# Minibinder substitutions against a blue light sensor protein

The target was a blue light sensor protein from the Stenotrophomonas maltophilia group.

Target sequence: MPLHVLVYCSQAIPGLTFDQIDDLAKDAAAHNAIAGVTGVLLTDGKRSLQYLEGPEEGLALAYSRIINATSHLGVIELGRSEGGPRRFPYWSMRW

Starting binder: QKKLTKKELKSILRKLLKFILRLFIKNGKKYKSVSFVIKFFLRFLKKAKKNEKFKLYFFFKKR

Computed backbone of the complex, before any changes:
């Protein structure tokens, strides 16, 4: 199956703590695993960027959760891509 | 979440940035999206250099 890529950014709501972000990331990881979605989330507590890859349906589910989440605002899709190998199946994929 | 040294984090961020940029360029994404990603990663690199707080979470699938 061809993999799709989705990159987006967002801004955390005021007052969101890193402990809360940890919990949100764990919840996202659980849902992403079921959807076949892998990738990375980067955040400084105020702004976030996510790179996600997976099957088209899995990314659609992940994106729906992202745009409906109350923990952040201003979700902006930076880009999409189709094709290519899965790049984040394992943590050890360092360059 | 795995804890990383400052050096390891910088290396991962640089490699991830290069990877995302190559993917965007190869697939026709242009300067607006590329510029935003570069600026975002530069902010992260500055924070890592200054030992400021940030988080990086990986989403994995087991074989």
């Amino acid at each position: 199956m061809p993999l799709h890529v989705l990159v987006y950014c967002s801004q955390a709501i005021p007052g969101l703590t890193f402990d809360q972000i940890d919990d949100l990331a764990k919840d996202a990881a659980a849902h992403n695993a079921i959807a076949g979605v892998t990738g990375v989330l980067l955040t400084d507590g105020k702004r976030s960027l996510q790179y996600l890859e997976g099957p088209e349906e899995g990314l659609a589910l992940a994106y729906s959760r992202i745009i409906n989440a109350t923990s952040h605002l201003g979700v902006i899709e930076l880009g999409r891509s189709e094709g290519g190998p899965r790049r984040f199946p394992y943590w050890s994929m360092r360059w | 979440q795995k804890k990383l040294t400052k050096k390891e984090l910088k290396s991962i961020l640089r490699k991830l940035l290069k990877f995302i940029l190559r993917l965007f360029i190869k697939n026709g994404k242009k300067y607006k999206s590329v510029s935003f990603v570069i600026k975002f990663f530069l902010r992260f690199l500055k924070k890592a250099k200054k030992n400021e707080k940030f988080k990086l979470y990986f989403f994995f699938k087991k074989r």

All structures and binding outcomes were computed from models of the complex, and none was measured.

## 1. K29Y and Y57W

K29Y with Y57W left predicted affinity about as it was, and neither was kept. Binder loop residue 29 stayed against target G79 and added a hydrogen bond to the R80 backbone. On the binder's strand, W57 preserved the hydrogen bond to target D22 and the backbone pairing with L41, exchanging I21 for K26 and R94. The salt bridge from binder K47 to target D44 was lost, so gains and losses may have cancelled.

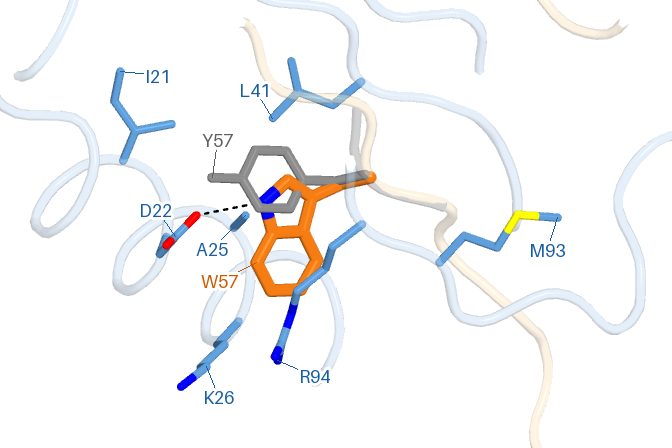
Y57W beside target D22, A25, K26 and L41, with the old side chain gray, the new one orange and target residues blue. Only one of the repeated predictions is pictured each time, with dashes for its possible hydrogen bonds; some don't hold up in repeat predictions, and the text doesn't count them.

## 2. K2F

K2F left modelled binding essentially unchanged and was not retained. In the binder's N-terminal loop, lysine had only grazed target R94, and phenylalanine only grazed S92 and W95. The ring apparently found nowhere to bury itself.

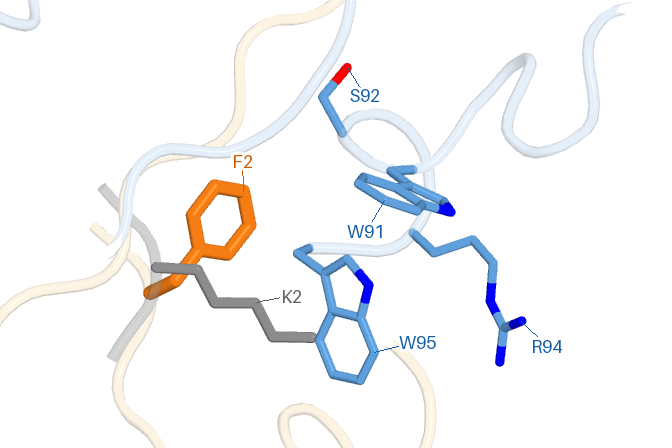
K2F with target W91, S92, R94 and W95.

## 3. R63V

The R63V variant was expected to bind on par with the running best, which stayed in place. Neither side chain at the binder's C-terminus made a lasting contact with the target, which probably explains the indifference.

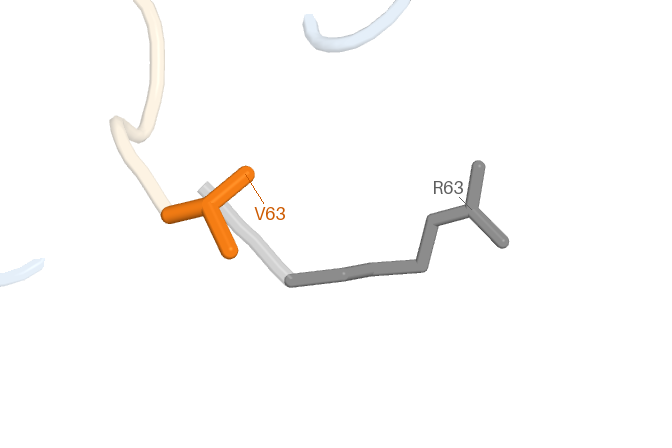
R63V, with the old binder laid onto the new pose and no target residue close enough to be drawn.

## 4. L23V and K62N

Against the running best, the L23V/K62N variant was predicted to bind tighter, and both substitutions were carried forward. In the binder's first helix, V23 kept target V5 and S81 and added R80, while binder L16 reached target Y51 and binder I20 reached V7. Loop residue 62, previously free, merely brushed target A33. The shorter valine may have let the helix settle onto the target's sheet, but its effect was not isolated.

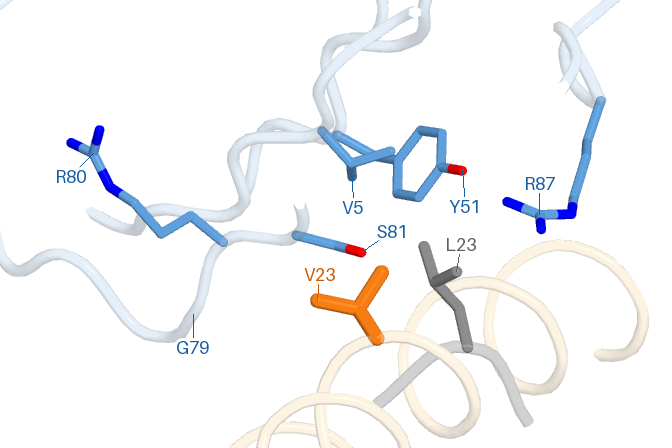
L23V near target V5, R80 and S81.

## 5. F24Y and F60L

With F24Y and F60L, the binder's modelled hold on the target loosened, and both were discarded. In the first helix, F24 had rested on target L78 and G79, whereas tyrosine scarcely reached L78. Loop residue 60 kept target P89 but lost M93. Binder L16 also lost target L42, and binder F19 lost Y51. Poorer hydrophobic packing was a plausible cause, though it could not be assigned to either substitution.

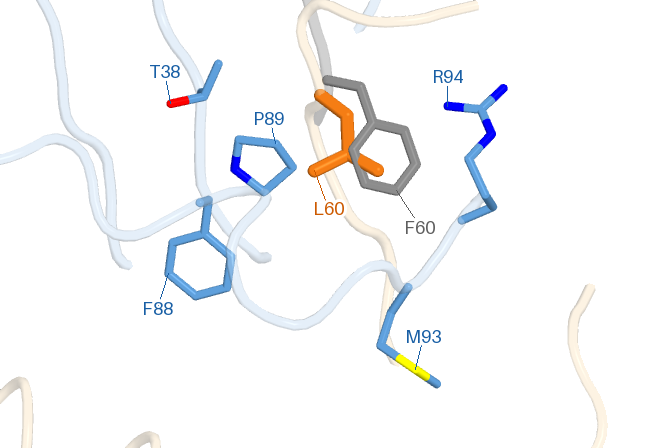
F60L near target P89 and M93.

## 6. S33L and K53Y

Adding S33L and K53Y made predicted binding weaker, and the pair was dropped. S33, in the binder's second helix, had hydrogen-bonded to the target L78 backbone, and loop residue K53 had lain against target F18. Leucine cannot form that side-chain bond, but the variant could not be placed reliably on the target, so its contacts offered no explanation.

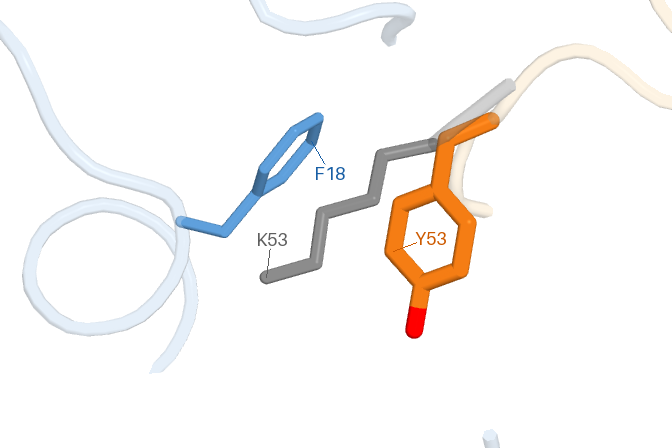
K53Y beside target F18.

## 7. F54V

F54V improved predicted affinity and joined the running best. In the loop before the binder's strand, phenylalanine had made only glancing contact with target F18, T43 and D44, while valine sat against D44. A compact side chain may fit this polar edge better than a large, poorly buried ring.

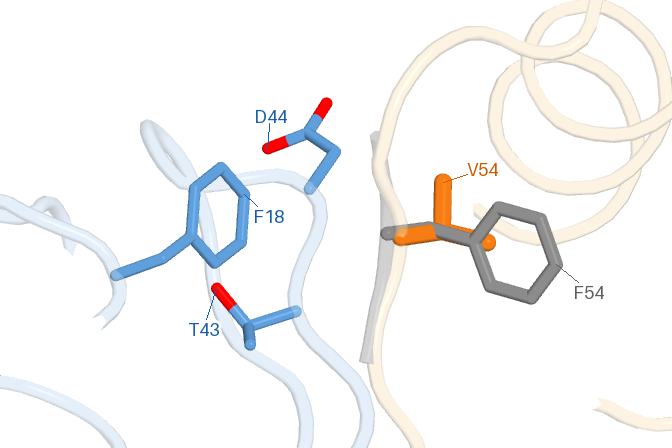
F54V with target F18, T43 and D44.

## 8. L16A and F60D

L16A with F60D greatly weakened modelled binding, and the variant was rejected. From the binder's first helix, L16 had covered target V40, L42, Y51 and F88, whereas alanine retained only a trace of contact with F88. Loop residue 60 was marginal before and after, with aspartate just skimming target T38. Emptying the hydrophobic centre of the interface seemed the likelier cause, although the substitutions came together.

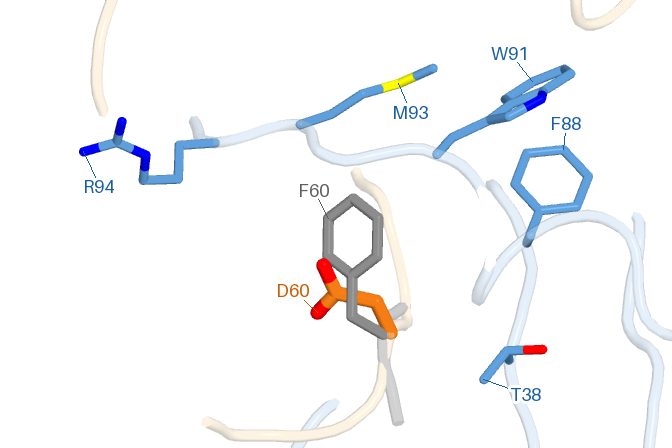
F60D with target T38, W91 and M93.

## 9. F60D, K61L and R63Q

The F60D/K61L/R63Q variant was expected to bind more strongly than the running best and replaced it. In the binder's tail, D60 met target P89, and Q63 reached A29 where arginine had been free. K61 had stood near the like charge of target R86, while leucine nestled against G36 and T38. Removing that repulsion and adding packing probably helped, but credit could not be divided. The tolerance of D60 here pointed further to L16A as the liability in trial 8.

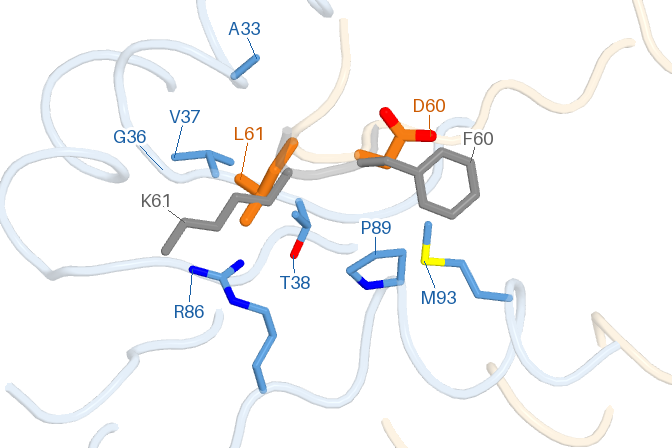
F60D and K61L near target G36, T38, R86 and P89.

## 10. E8D and K55R

The E8D/K55R variant and the running best were predicted to bind about equally, so neither substitution was kept. Residue 8, in the binder's first helix, stayed clear of the target. On the strand, R55 preserved lysine's contact with target F18, salt bridge to D22 and backbone bond to T43, adding some packing against T43. Either positive side chain appeared to serve.

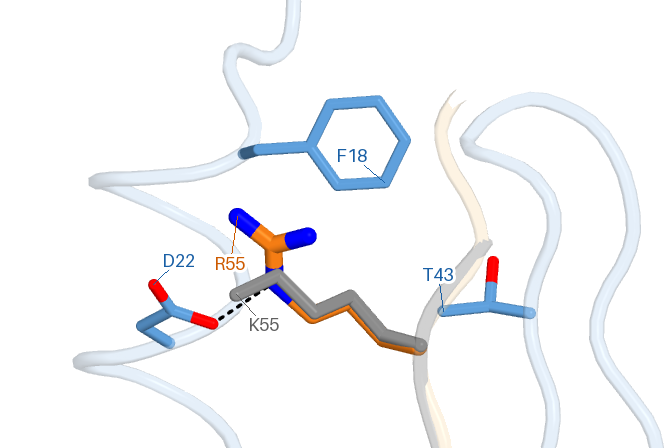
K55R with target F18, D22 and T43.

## 11. F59M

With F59M, the computed grip on the target slackened, and phenylalanine was retained. This binder strand residue had filled a site formed by target A28, A29, T38, G39, V40, L41 and L52. Methionine kept A29, L41 and the backbone bond to G39, and added Q50, but lost the rest. A thin, flexible chain presumably filled the site less well than a broad ring.

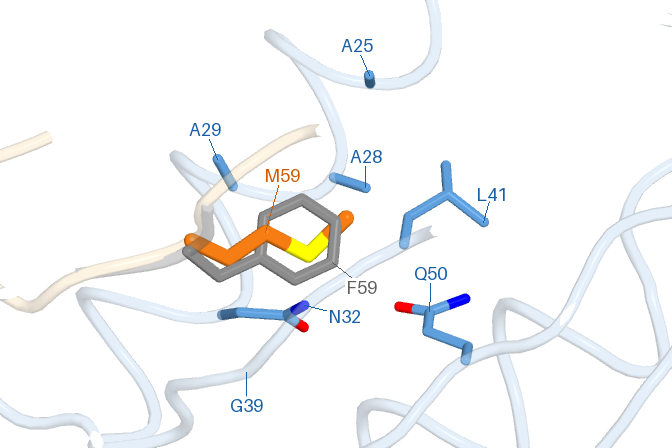
F59M among target A28, A29, G39, L41 and Q50.

## 12. F58L

Adding F58L made little difference to predicted binding, and it was not adopted. At this binder strand position, leucine kept target V40 and S92 and traded F88 for W95. Unlike its neighbour F59, the ring seemed replaceable by an aliphatic side chain.

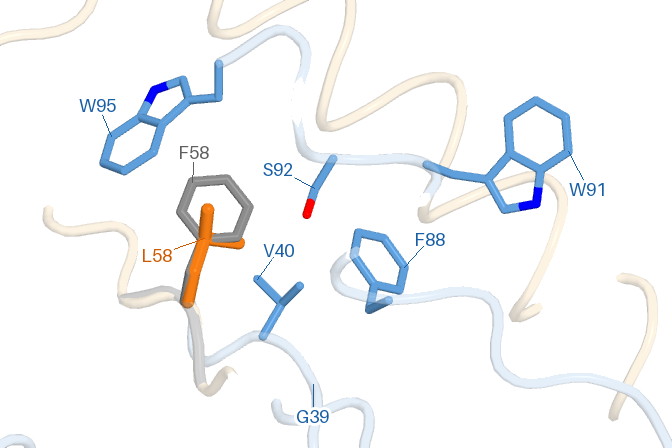
F58L near target V40, F88, S92 and W95.

## 13. F24L and S33L

F24L with S33L left predicted affinity roughly as it was, and neither was carried forward. In the binder's first helix, L24 kept target L78 but lost G79. In the second, L33 replaced serine's hydrogen bond to the L78 backbone with nonpolar contact to the same residue. That bond thus appeared dispensable, which cast suspicion on K53Y in trial 6 without isolating it.

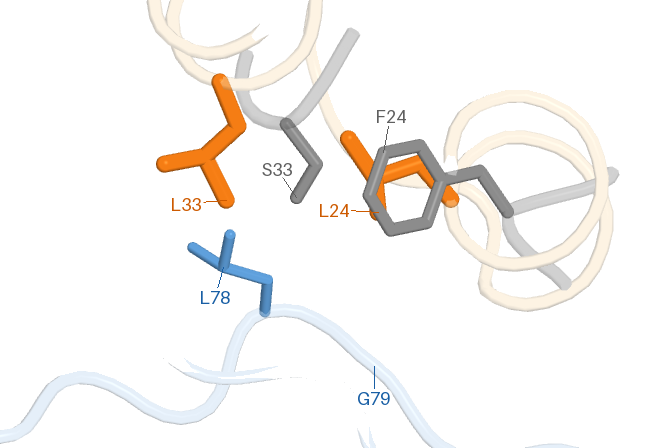
F24L and S33L beside target L78 and G79.

## 14. R22F, F24I and F58L

R22F, F24I and F58L together left modelled binding about unchanged and were set aside. In the binder's first helix, F22 removed a positive charge near target R87 but made no stable contact, and I24 held L78 without G79. On the strand, L58 touched target V40 and W95 but lost F88 and S92. Any relief of repulsion may have been small, or offset by these losses.

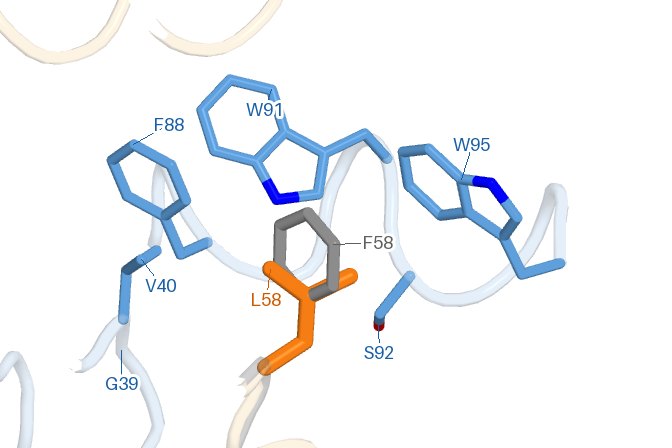
F58L with target V40, F88 and W95.

## 15. F24W

The F24W variant was expected to bind more weakly than the running best and was dropped. Tryptophan kept target L78 but lost G79, and neighbouring binder V23 lost target V5. The tolerated leucine and isoleucine variants had also lost G79, so excess bulk on this helix was a more plausible explanation. That reading also fitted the tyrosine variant in trial 5.

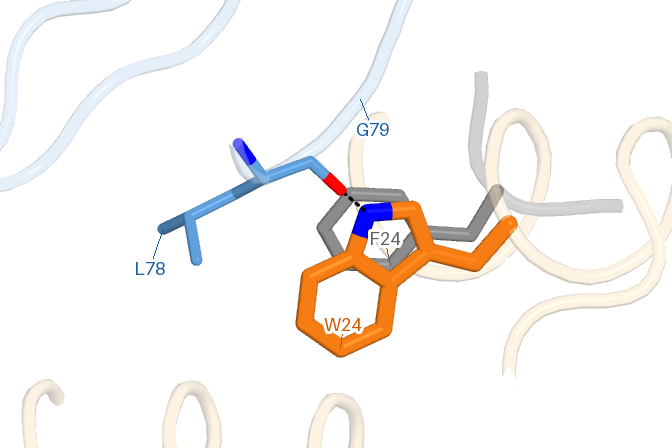
F24W beside target L78 and G79.

## 16. F19Y

Compared with the running best, F19Y was predicted to bind tighter, and it was carried forward. In the binder's first helix, tyrosine kept target Y51, R87 and F88 and lost W91. Elsewhere, binder K2 gained backbone hydrogen bonds to target S92 and R94 and contact with M93. A hydroxyl may suit the polar surroundings of R87, but it formed no evident hydrogen bond, and the local contacts did not explain the gain.

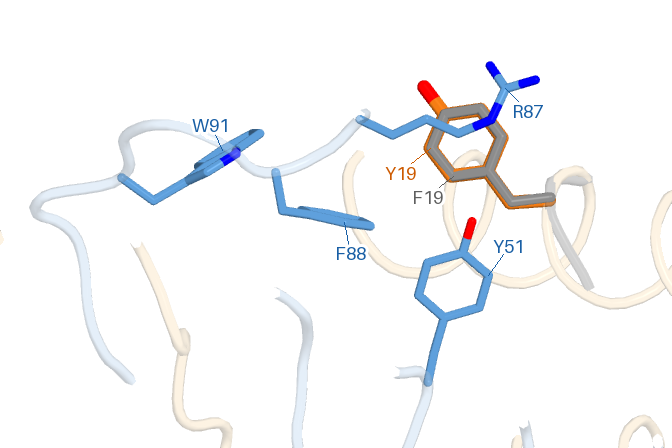
F19Y with target Y51, R87, F88 and W91.

## 17. R22Q, F40L and F58A

With R22Q, F40L and F58A, the predicted hold on the target loosened, and none was kept. In the binder's first helix, Q22 replaced a like-charge approach to target R87 with a hydrogen bond. In the second, L40 kept target R47 and L49 but lost L42 and S48. On the strand, A58 kept only W91, giving up V40, F88 and M93. Binder K2 also lost its backbone bonds to the target. The reduced hydrophobic cover probably outweighed the new hydrogen bond.

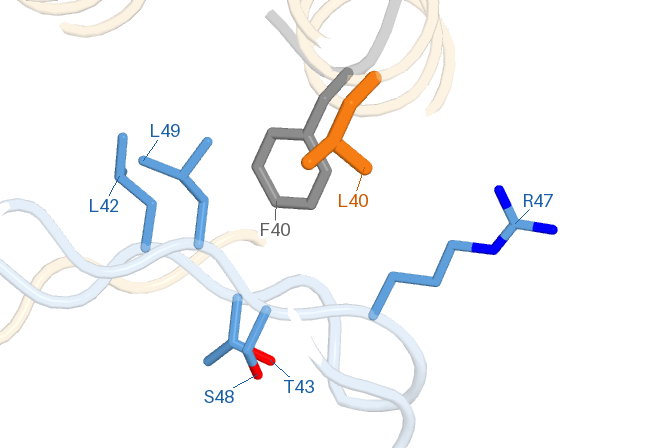
F40L near target L42, R47, S48 and L49.

## 18. F41W

Adding F41W weakened computed binding, and it was rejected. In the binder's second helix, both rings contacted target L42 and L49, but the variant lost the backbone bonds from binder K2 and L4 to the target's C-terminal segment. The larger ring may have disturbed the binder's packing, though its own contacts did not show why.

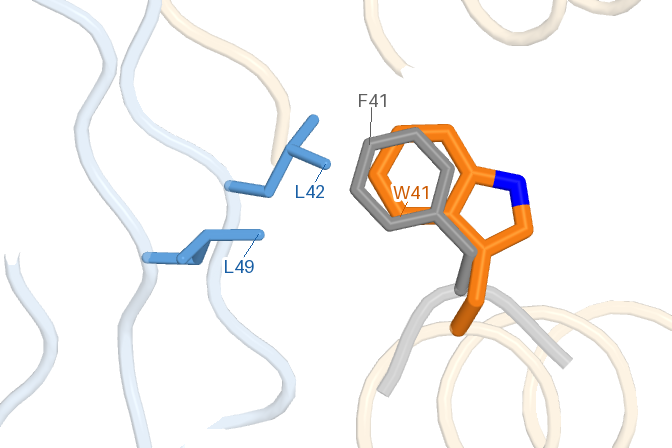
F41W against target L42 and L49.

## 19. N27S, F40L and L56V

N27S, F40L and L56V left predicted affinity about as it was and were not retained. In the binder's first helix, S27 gave up asparagine's hydrogen bond to the target R80 backbone. L40 again lost target L42 and S48, and strand residue V56 kept L42 but lost V40. New contacts, including a salt bridge from binder R43 to target D44, may have compensated. F40L, that bridge and the loss of the K2 bonds were shared with trial 17, making F58A the likelier, though unisolated, liability there.

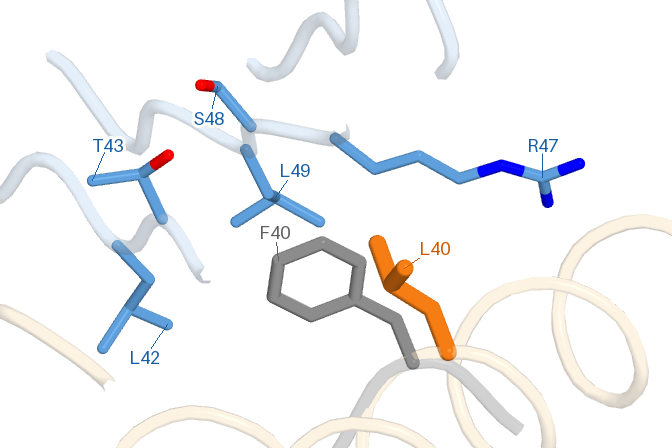
F40L with target L42, R47 and L49.

## Overall best design

The best design came from trial 16 and carried F19Y, L23V, F54V, F60D, K61L, K62N and R63Q. It was predicted to bind far better than the starting binder, with a confidently modelled interface.

Final binder: QKKLTKKELKSILRKLLKYILRVFIKNGKKYKSVSFVIKFFLRFLKKAKKNEKVKLYFFDLNQ

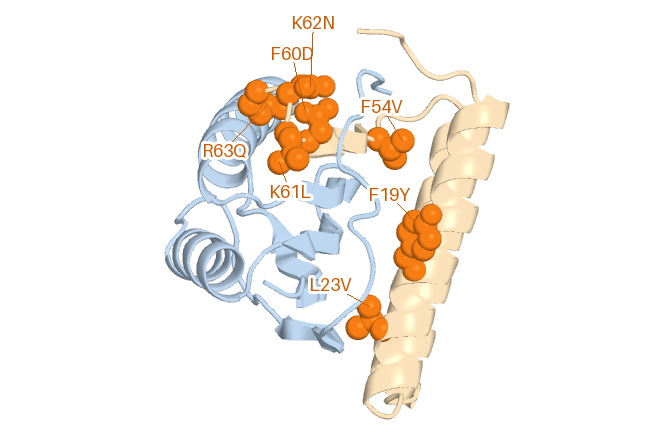
The whole final complex, with the target pale blue, the binder pale orange and side chains that differ from the start as orange spheres.

## What the predictions favored

The predictions favored hydrophobic cover over target V40, L42, L49, Y51 and F88, together with a binder strand paired to the backbone of target G39, L41 and T43. Binder position 16 appeared to need leucine-sized bulk, and position 59 did better with phenylalanine than methionine. Phenylalanine was preferred to tryptophan at 41, while variants with leucine at 40 or 58, or leucine or isoleucine at 24, were tolerated. Target D22 was met by a positive side chain at binder 55 and a hydrogen-bonding aromatic at 57.

Around this core, the models favored tyrosine at binder 19 and valine at 54. As groups, they also favored V23 with N62, and a less positive tail with leucine at 61 near target R86. The changes to avoid were rings larger than phenylalanine at 24 or 41, methionine at 59, and probably alanine at 16 or 58 and tyrosine at 53.